Variants of a nanobody against a PadR transcription regulator

The target was the transcription regulator PadR N-terminal domain-containing protein from Eubacteriales.

Target sequence: MESRFAQQLKKGVLDMVVLRLICERDTYGYELLQELEKKGESFFRLKEGTLYPVLYRLEDNGLIRASWKTGEGRVSPKKYYQITEDGKRVLEEYQEIWERFSACVDRLCGEEGK

Starting nanobody, numbered sequentially rather than by an antibody scheme: EVQLVESGGGVVQPGGSLRLSCAASGFTIGDYAMYWYRQAAGIERELIAYITISGKKSYVDSVKGRFTISRDNSENTMYLQMNSLRAEDTGLYYCARYDLEADRFFWLSNLRLHWGQGTLVTVSS

In silico complex, binder last:
Amino acid sequence: MESRFAQQLKKGVLDMVVLRLICERDTYGYELLQELEKKGESFFRLKEGTLYPVLYRLEDNGLIRASWKTGEGRVSPKKYYQITEDGKRVLEEYQEIWERFSACVDRLCGEEGK
Amino acid sequence: EVQLVESGGGVVQPGGSLRLSCAASGFTIGDYAMYWYRQAAGIERELIAYITISGKKSYVDSVKGRFTISRDNSENTMYLQMNSLRAEDTGLYYCARYDLEADRFFWLSNLRLHWGQGTLVTVSS
């Protein structure tokens, strides 16, 4: 039961969520897909065709950088992503915007808890 | 459009003080993290201080305790108070913010900062 509303919300925050996961540890595309599905099960189950454009955008904007790492033995190299200093600062700014936005939405929608 | 105009630079002796201003137009300064950079001759621009949306302040070690960043949202202006100036503080000072409005279809572009033209600070003995 995917709604267009849910799809639009996901699209609006996806860059921030991916950037956050890379900030927590250096990682590669397949591992990111698995972590997104695991942590966001019903909401962030992505295909490669959705994730890799986000990674390209984050890399082109200088928020992450890639390097090739080989495992021990004969394991093929993997393209690992690492957050940059610009990426850390932009992530912090995105998270501050999100915190303000979500709090405003909660107030306007009547979920006031005191 | 987005514009940043730095002012307040000048020539001072070591130990002196200057207050730099960054007047913003085309956006609300309180909605963005704001940054001060400086550039000495022959060196890349270096970040020296910033203030977050929530008002948290951060400084590099070389200016900590001597420089104070602040902003006045009613004037849409950021400031850098520089005290106990040293010869190594000489340089061109820029304010900046990240361009968070970048179109996701612009995959040939690097992340861009909006910059001012800079204001020159000269500390000479």
């Amino acid at each position: 039961m995917e709604s267009r509303f849910a799809q639009q919300l996901k699209k609006g925050v996806l860059d921030m969520v991916v950037l956050r996961l890379i900030c927590e540890r250096d990682t590669y595309g397949y591992e990111l897909l698995q972590e997104l599905e695991k942590k966001g099960e019903s909401f962030f189950r992505l295909k490669e065709g959705t994730l890799y454009p986000v990674l390209y955008r984050l890399e082109d904007n200088g928020l992450i950088r890639a390097s090739w790492k080989t495992g021990e033995g004969r394991v093929s190299p993997k393209k690992y992503y690492q957050i940059t200093e610009d990426g850390k600062r932009v992530l912090e700014e995105y998270q501050e915007i999100w915190e303000r936005f979500s709090a405003c939405v909660d107030r306007l929608c009547g979920e006031e808890g005191k | 459009e987005v514009q940043l105009v730095e002012s307040g630079g000048g020539v001072v002796q070591p130990g002196g003080s200057l207050r730099l201003s960054c007047a913003a137009s085309g956006f609300t300064i309180g909605d963005y993290a704001m940054y001060w950079y400086r550039q000495a001759a022959g060196i890349e621009r270096e970040l020296i201080a910033y203030i977050t949306i929530s008002g948290k302040k951060s400084y590099v070690d070389s200016v900590k305790g001597r420089f104070t960043i602040s902003r006045d949202n009613s004037e849409n202006t950021m400031y850098l108070q520089m005290n106990s100036l040293r010869a190594e503080d000489t340089g061109l000072y820029y304010c900046a913010r990240y361009d968070l409005e970048a179109d996701r279809f612009f995959w040939l572009s690097n992340l861009r900062l909006h910059w001012g033209q800079g204001t020159l600070v000269t500390v000479s003995s």

All structures and binding effects were computed, not measured, and may be mistaken.

With p.Asn110Gln, the predicted affinity of the binder for the target stayed about where it was. Asn110, in CDR3, only grazed the target's Asp60 and Asn61, and glutamine, the same amide on a longer arm, found no lasting partner. There was apparently little to lose here, and the starting design remained the incumbent.

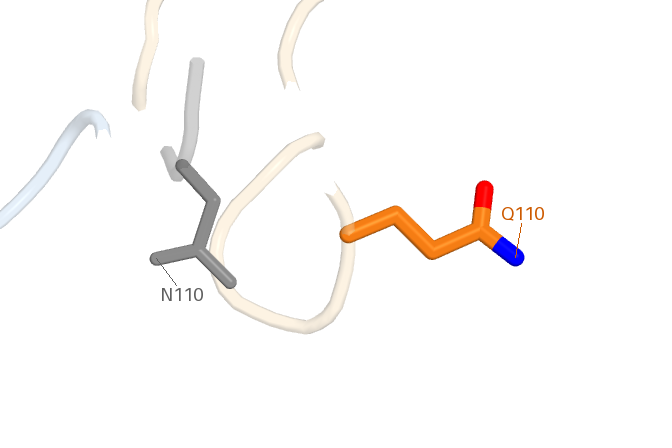
Close-up of p.Asn110Gln with the old binder laid onto the new pose, the old side chain gray and the new one orange; target residues, otherwise blue, are too distant to appear. Throughout, dashed lines are the polar contacts of just the one model drawn; the description keeps to bonds found in a majority of the models.

Carrying p.Leu111Val, the nanobody was predicted to bind much like the incumbent. Leu111 in CDR3 lay against the target's Asn61 and Leu63. The shorter valine lost Leu63 but kept Asn61 and added a backbone hydrogen bond to it, while binder Leu108 came to rest on target Tyr94. The gains may have offset the loss, and the swap was not kept.

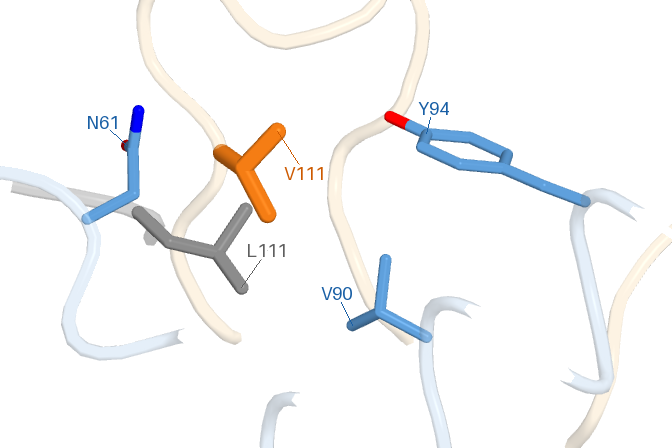
The p.Leu111Val swap with target Asn61, Val90 and Tyr94, the old binder laid onto the new pose.

Owing to p.Tyr35Phe, the modelled complex weakened. Tyr35 in CDR1 had leaned on the target's Arg89, and the variant could not be placed on the target reliably. Phenylalanine keeps the ring and lacks only the hydroxyl, so that polar group may have suited the charged surroundings, although no hydrogen bond to the target had been seen for it. Tyrosine stayed.

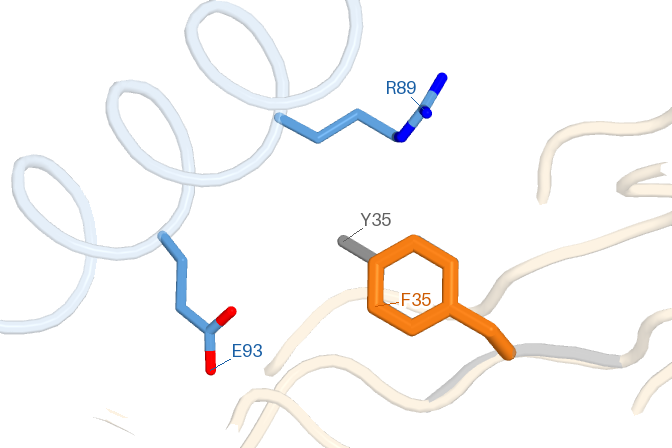
The p.Tyr35Phe variant laid onto the earlier pose, beside target Arg89 and Glu93.

The computed verdict on p.Ile53Ala was detrimental. Ile53 in CDR2 had nestled against the target's Glu96, Ile97 and Arg100, with a backbone hydrogen bond to Glu96. The alanine variant gave no trustworthy binding geometry. A methyl group probably could not cover Ile97 and the aliphatic stems of its charged neighbours as isoleucine had, and the swap was dropped.

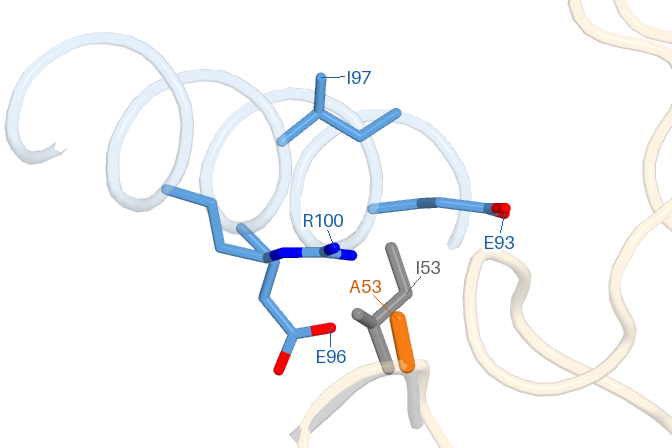
The p.Ile53Ala variant laid onto the earlier pose, with target Glu93, Glu96, Ile97 and Arg100.

With p.Tyr32Arg, the predicted affinity rose sharply. Tyr32 in CDR1 had only brushed the target's Glu93, whereas arginine formed a salt bridge with it. Elsewhere, binder Ser54 gained a backbone hydrogen bond to target Glu96, and binder Arg112 met target Asn61. A long, positive side chain evidently suited this acidic stretch of helix, and the variant became the incumbent.

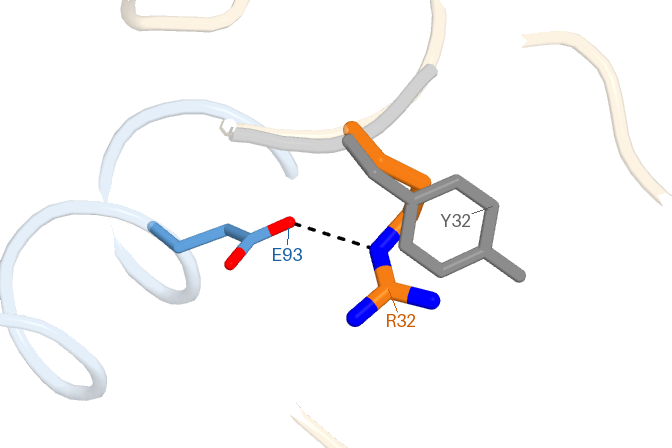
The p.Tyr32Arg swap beside target Glu93.

Carrying p.Ser58Lys, the nanobody was expected to be a stronger binder than the incumbent. Ser58 in CDR2 had no persistent contact with the target, but lysine reached the target's Glu92 and made a salt bridge. The added length and positive charge probably recruited a carboxylate that serine could not use. Lys58 was carried forward alongside Arg32.

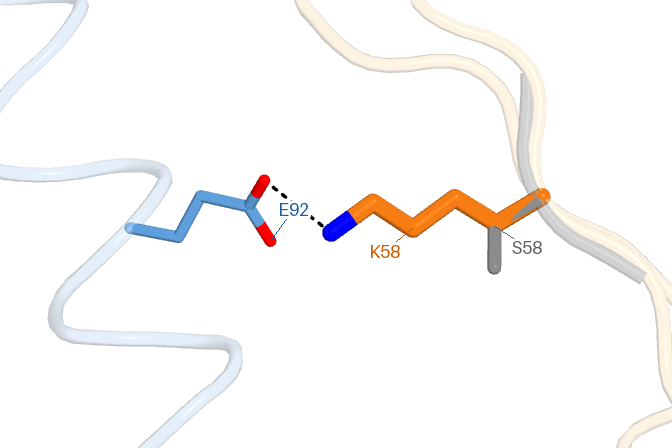
The p.Ser58Lys swap beside target Glu92.

After p.Leu111Val, now on the Arg32 and Lys58 background, the modelled complex held about as before. Both leucine and valine touched the target's Asn61 and made a backbone hydrogen bond to it. Valine again gave up target Leu63 while binder Leu108 picked up target Tyr94, suggesting that CDR3 could redistribute its hydrophobic contacts at little cost. The incumbent kept Leu111.

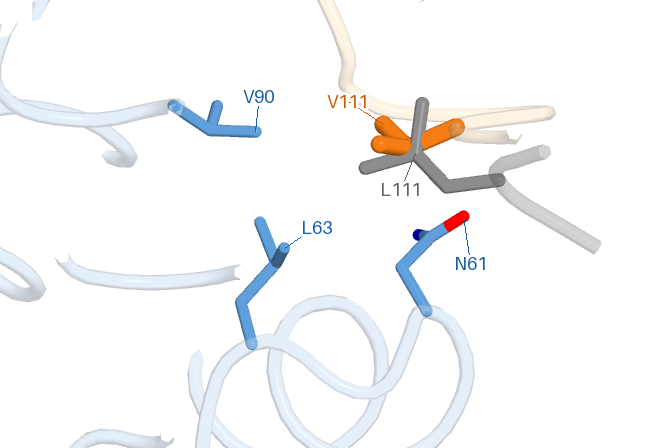
The p.Leu111Val swap with target Asn61, Leu63 and Val90.

For p.Leu100Arg, the predicted verdict was strongly detrimental. Leu100 in CDR3 had sat against the target's Val90, Glu93 and Tyr94, and with arginine no dependable docked arrangement emerged. Despite the nearby glutamate, the site probably called for nonpolar packing, with too little room or water for a long, charged side chain. The variant was discarded.

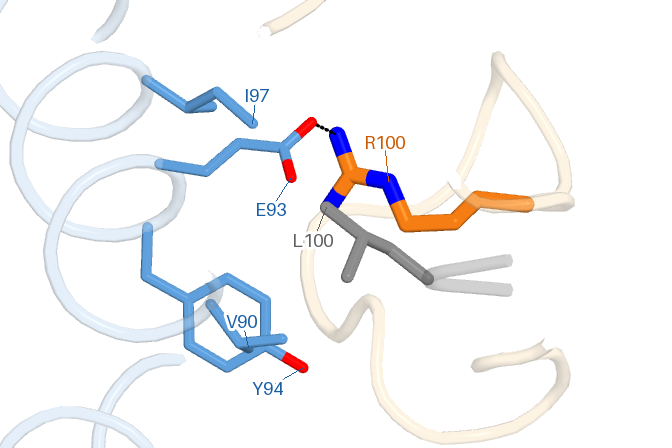
The p.Leu100Arg swap among target Val90, Glu93, Tyr94 and Ile97.

Owing to p.Gly30Trp, the complex was predicted to weaken. Gly30 in CDR1 had made only glancing contact with the target's Arg100, and tryptophan gained a backbone hydrogen bond to that residue, so the contacts did not explain the decline. The bulky indole may have been awkward for the loop to accommodate. Glycine was retained.

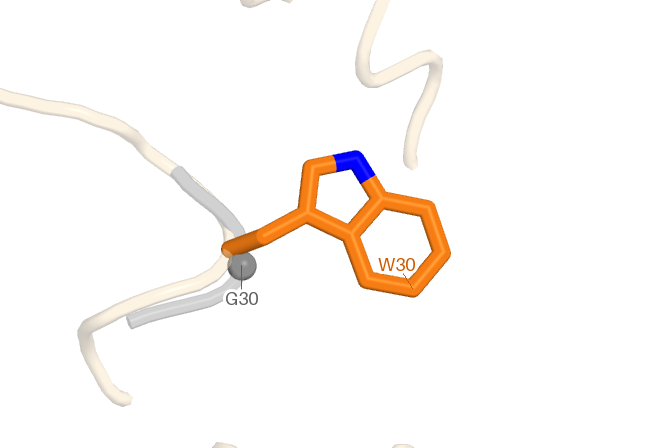
The p.Gly30Trp swap, with no target residue near enough to draw.

Carrying the reversion p.Arg32Tyr, the nanobody was modelled as a weaker binder than the incumbent. The salt bridge to the target's Glu93 gave way to a marginal touch, and binder Leu100 lost its contact with target Val90. This supported the idea that the charge pair still mattered with Lys58 present, and Arg32 stayed.

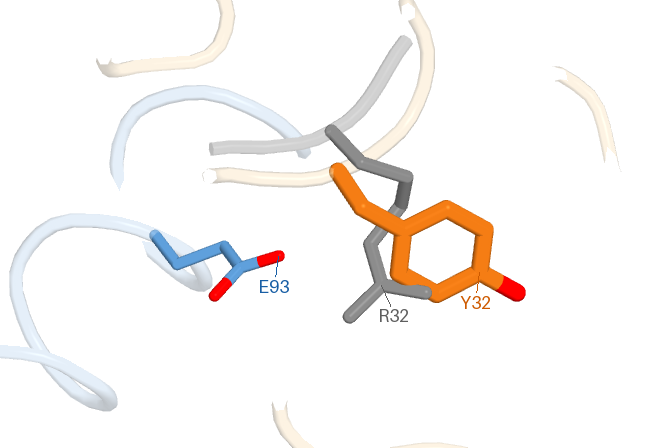
The p.Arg32Tyr swap beside target Glu93.

Following p.Asn110Tyr, the computed complex remained about as stable as before. In the incumbent, Asn110 of CDR3 made a backbone hydrogen bond to the target's Asn61, while tyrosine made no consistent contact. That bond therefore seemed dispensable, and the aromatic ring brought no evident benefit. The swap was not adopted.

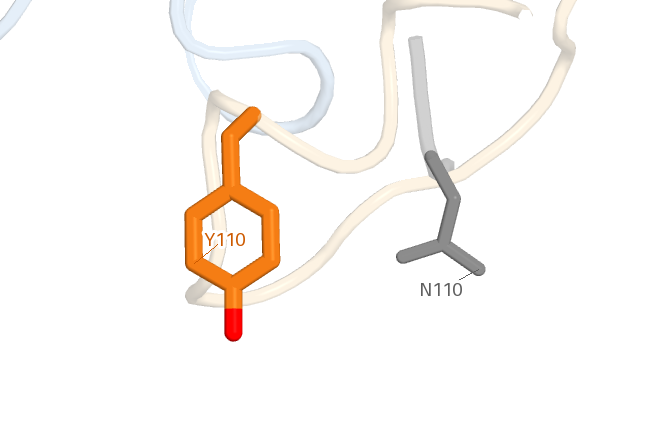
The p.Asn110Tyr swap, with the old binder laid onto the new pose and no target residue within drawing range.

The predicted effect of p.Trp107Asn was inconsequential. Neither tryptophan nor asparagine at this CDR3 position engaged the target in a sustained way, which probably explained why so large a change in size and polarity made so little difference. The incumbent kept Trp107.

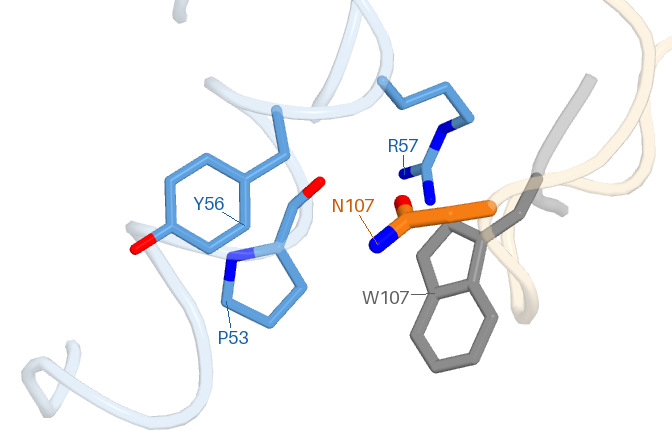
The p.Trp107Asn swap with target Pro53, Tyr56 and Arg57.

With p.Phe106Gly, the predicted affinity rose. Position 106 in CDR3 had no stable contact with the target before or after, but its neighbours gained some: binder Trp107 settled against target Lys11, and binder Leu108 against target Asn61. Removing the ring, or giving the backbone the freedom of glycine, may have let the loop lie closer to the target. This variant became the incumbent.

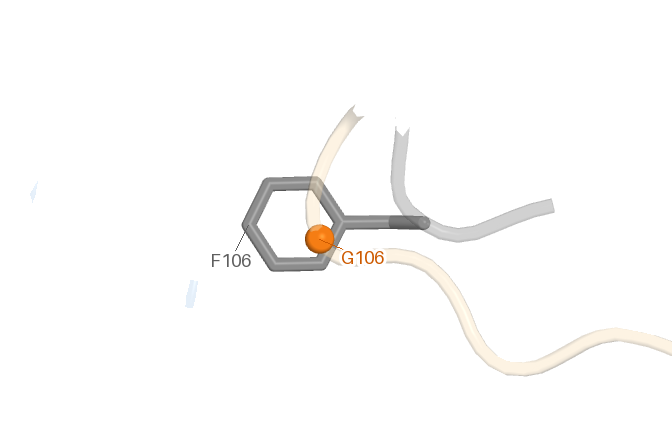
The p.Phe106Gly swap, with the old binder laid onto the new pose and no target residue close enough to show.

Carrying p.Gly30Asp, the nanobody was predicted to bind about as well as the incumbent. Like glycine, aspartate only skimmed the target's Arg100 and formed no salt bridge, while binder Tyr50 lost its contact with target Arg89. Placing an opposite charge in the vicinity was apparently not enough without the geometry to pair it. The swap was left out.

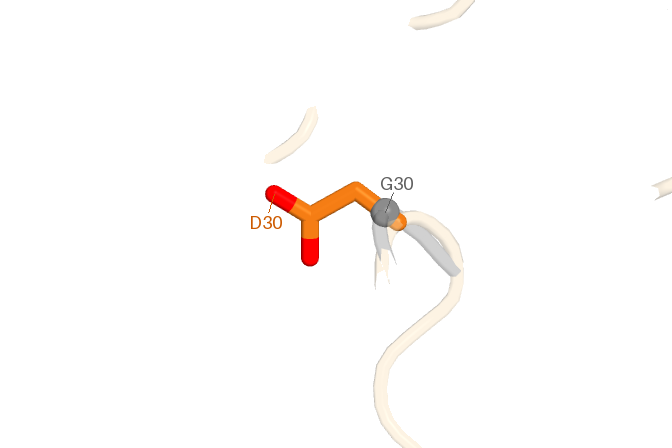
The p.Gly30Asp swap, with no target residue in drawing range.

After p.Gly30Val, the modelled complex was about as strong as before. Valine too stayed at the fringe of the target's Arg100, and the contact between binder Tyr50 and target Arg89 again disappeared. Position 30 thus seemed to tolerate modest side chains, charged or nonpolar, though not tryptophan. The incumbent was unchanged.

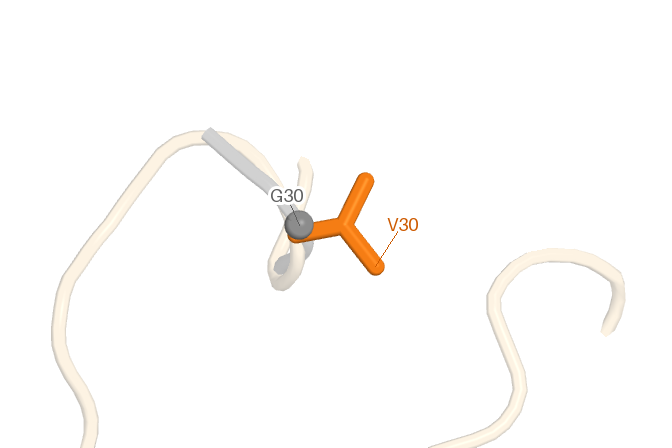
The p.Gly30Val swap, with no target residue close enough to appear.

The computed verdict on p.Leu108Val was neutral. Leu108 in CDR3 both rested on the target's Asn61 and made a backbone hydrogen bond to it. Valine preserved only the hydrogen bond, and binder Leu100 slipped off target Val90. The backbone may have mattered more than the side chain's reach here, but with no gain, leucine stayed.

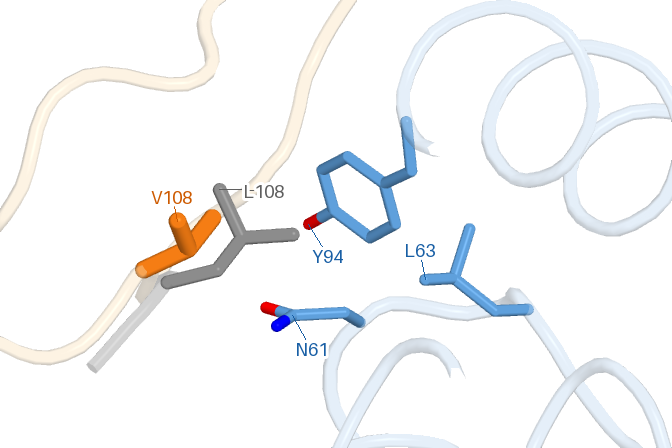
The p.Leu108Val swap with target Asn61, Leu63 and Tyr94.

With p.Ser54Gly, the expected affinity hardly moved. Ser54 in CDR2 had hydrogen-bonded to the target's Glu96 through both side chain and backbone, and glycine kept the backbone bond. The hydroxyl was probably redundant, since binder Thr52 and Ile53 also held that glutamate. Serine was retained.

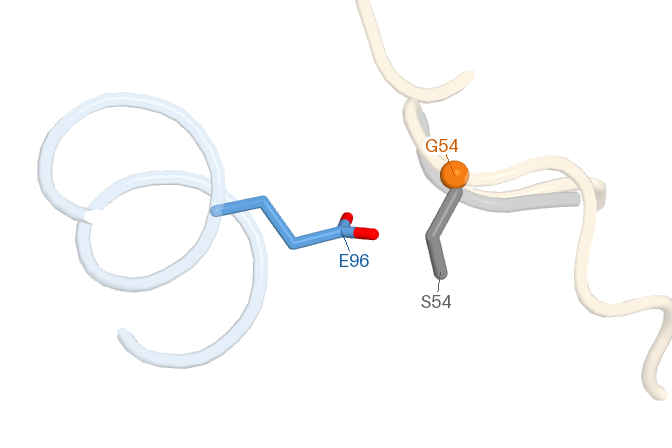
The p.Ser54Gly swap beside target Glu96.

The best design overall was p.Tyr32Arg/p.Ser58Lys/p.Phe106Gly. It was predicted to bind far better than the starting nanobody, and its interface was modelled with moderate confidence.

Final sequence: EVQLVESGGGVVQPGGSLRLSCAASGFTIGDRAMYWYRQAAGIERELIAYITISGKKKYVDSVKGRFTISRDNSENTMYLQMNSLRAEDTGLYYCARYDLEADRFGWLSNLRLHWGQGTLVTVSS

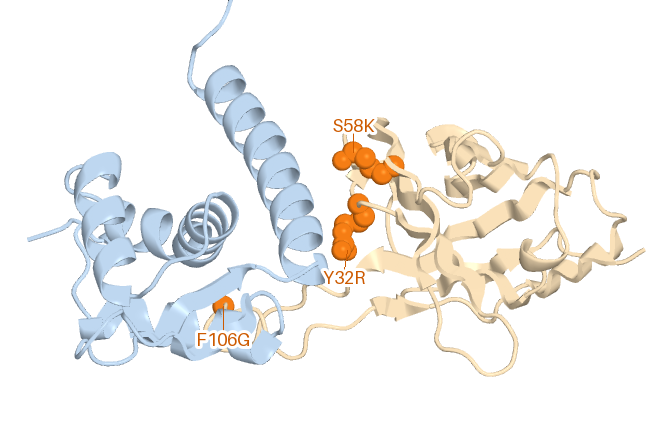
The whole final complex, with the target pale blue, the binder pale orange and the swaps p.Tyr32Arg/p.Ser58Lys/p.Phe106Gly as orange spheres.

The predictions favored a binder that met the target's acidic helix face with long, positive side chains: Arg32 for target Glu93 and Lys58 for target Glu92. They also favored keeping sizeable aliphatic residues nearby, with Ile53 over target Ile97 and Leu100 against target Val90 and Tyr94, and tyrosine at binder position 35 against target Arg89. In the final model, binder Asp31 paired with target Arg100, Thr52 bonded to target Glu96, and Tyr98 to target Asp86 and Arg89, although no variant tested these.

In the binder's CDR3, the predictions preferred glycine to phenylalanine at 106. In that setting Trp107 lay against target Lys11, Asp15 and Arg57, and binder residues 108, 110 and 111 made backbone hydrogen bonds to target Asn61. The swaps tried at those three positions and at 54 made little difference, while Trp107 was found replaceable only before Gly106 was introduced. The changes to avoid in the binder, as far as the predictions went, were arginine at 100 above all, then alanine at 53, phenylalanine at 35, tryptophan at 30 and a return to tyrosine at 32.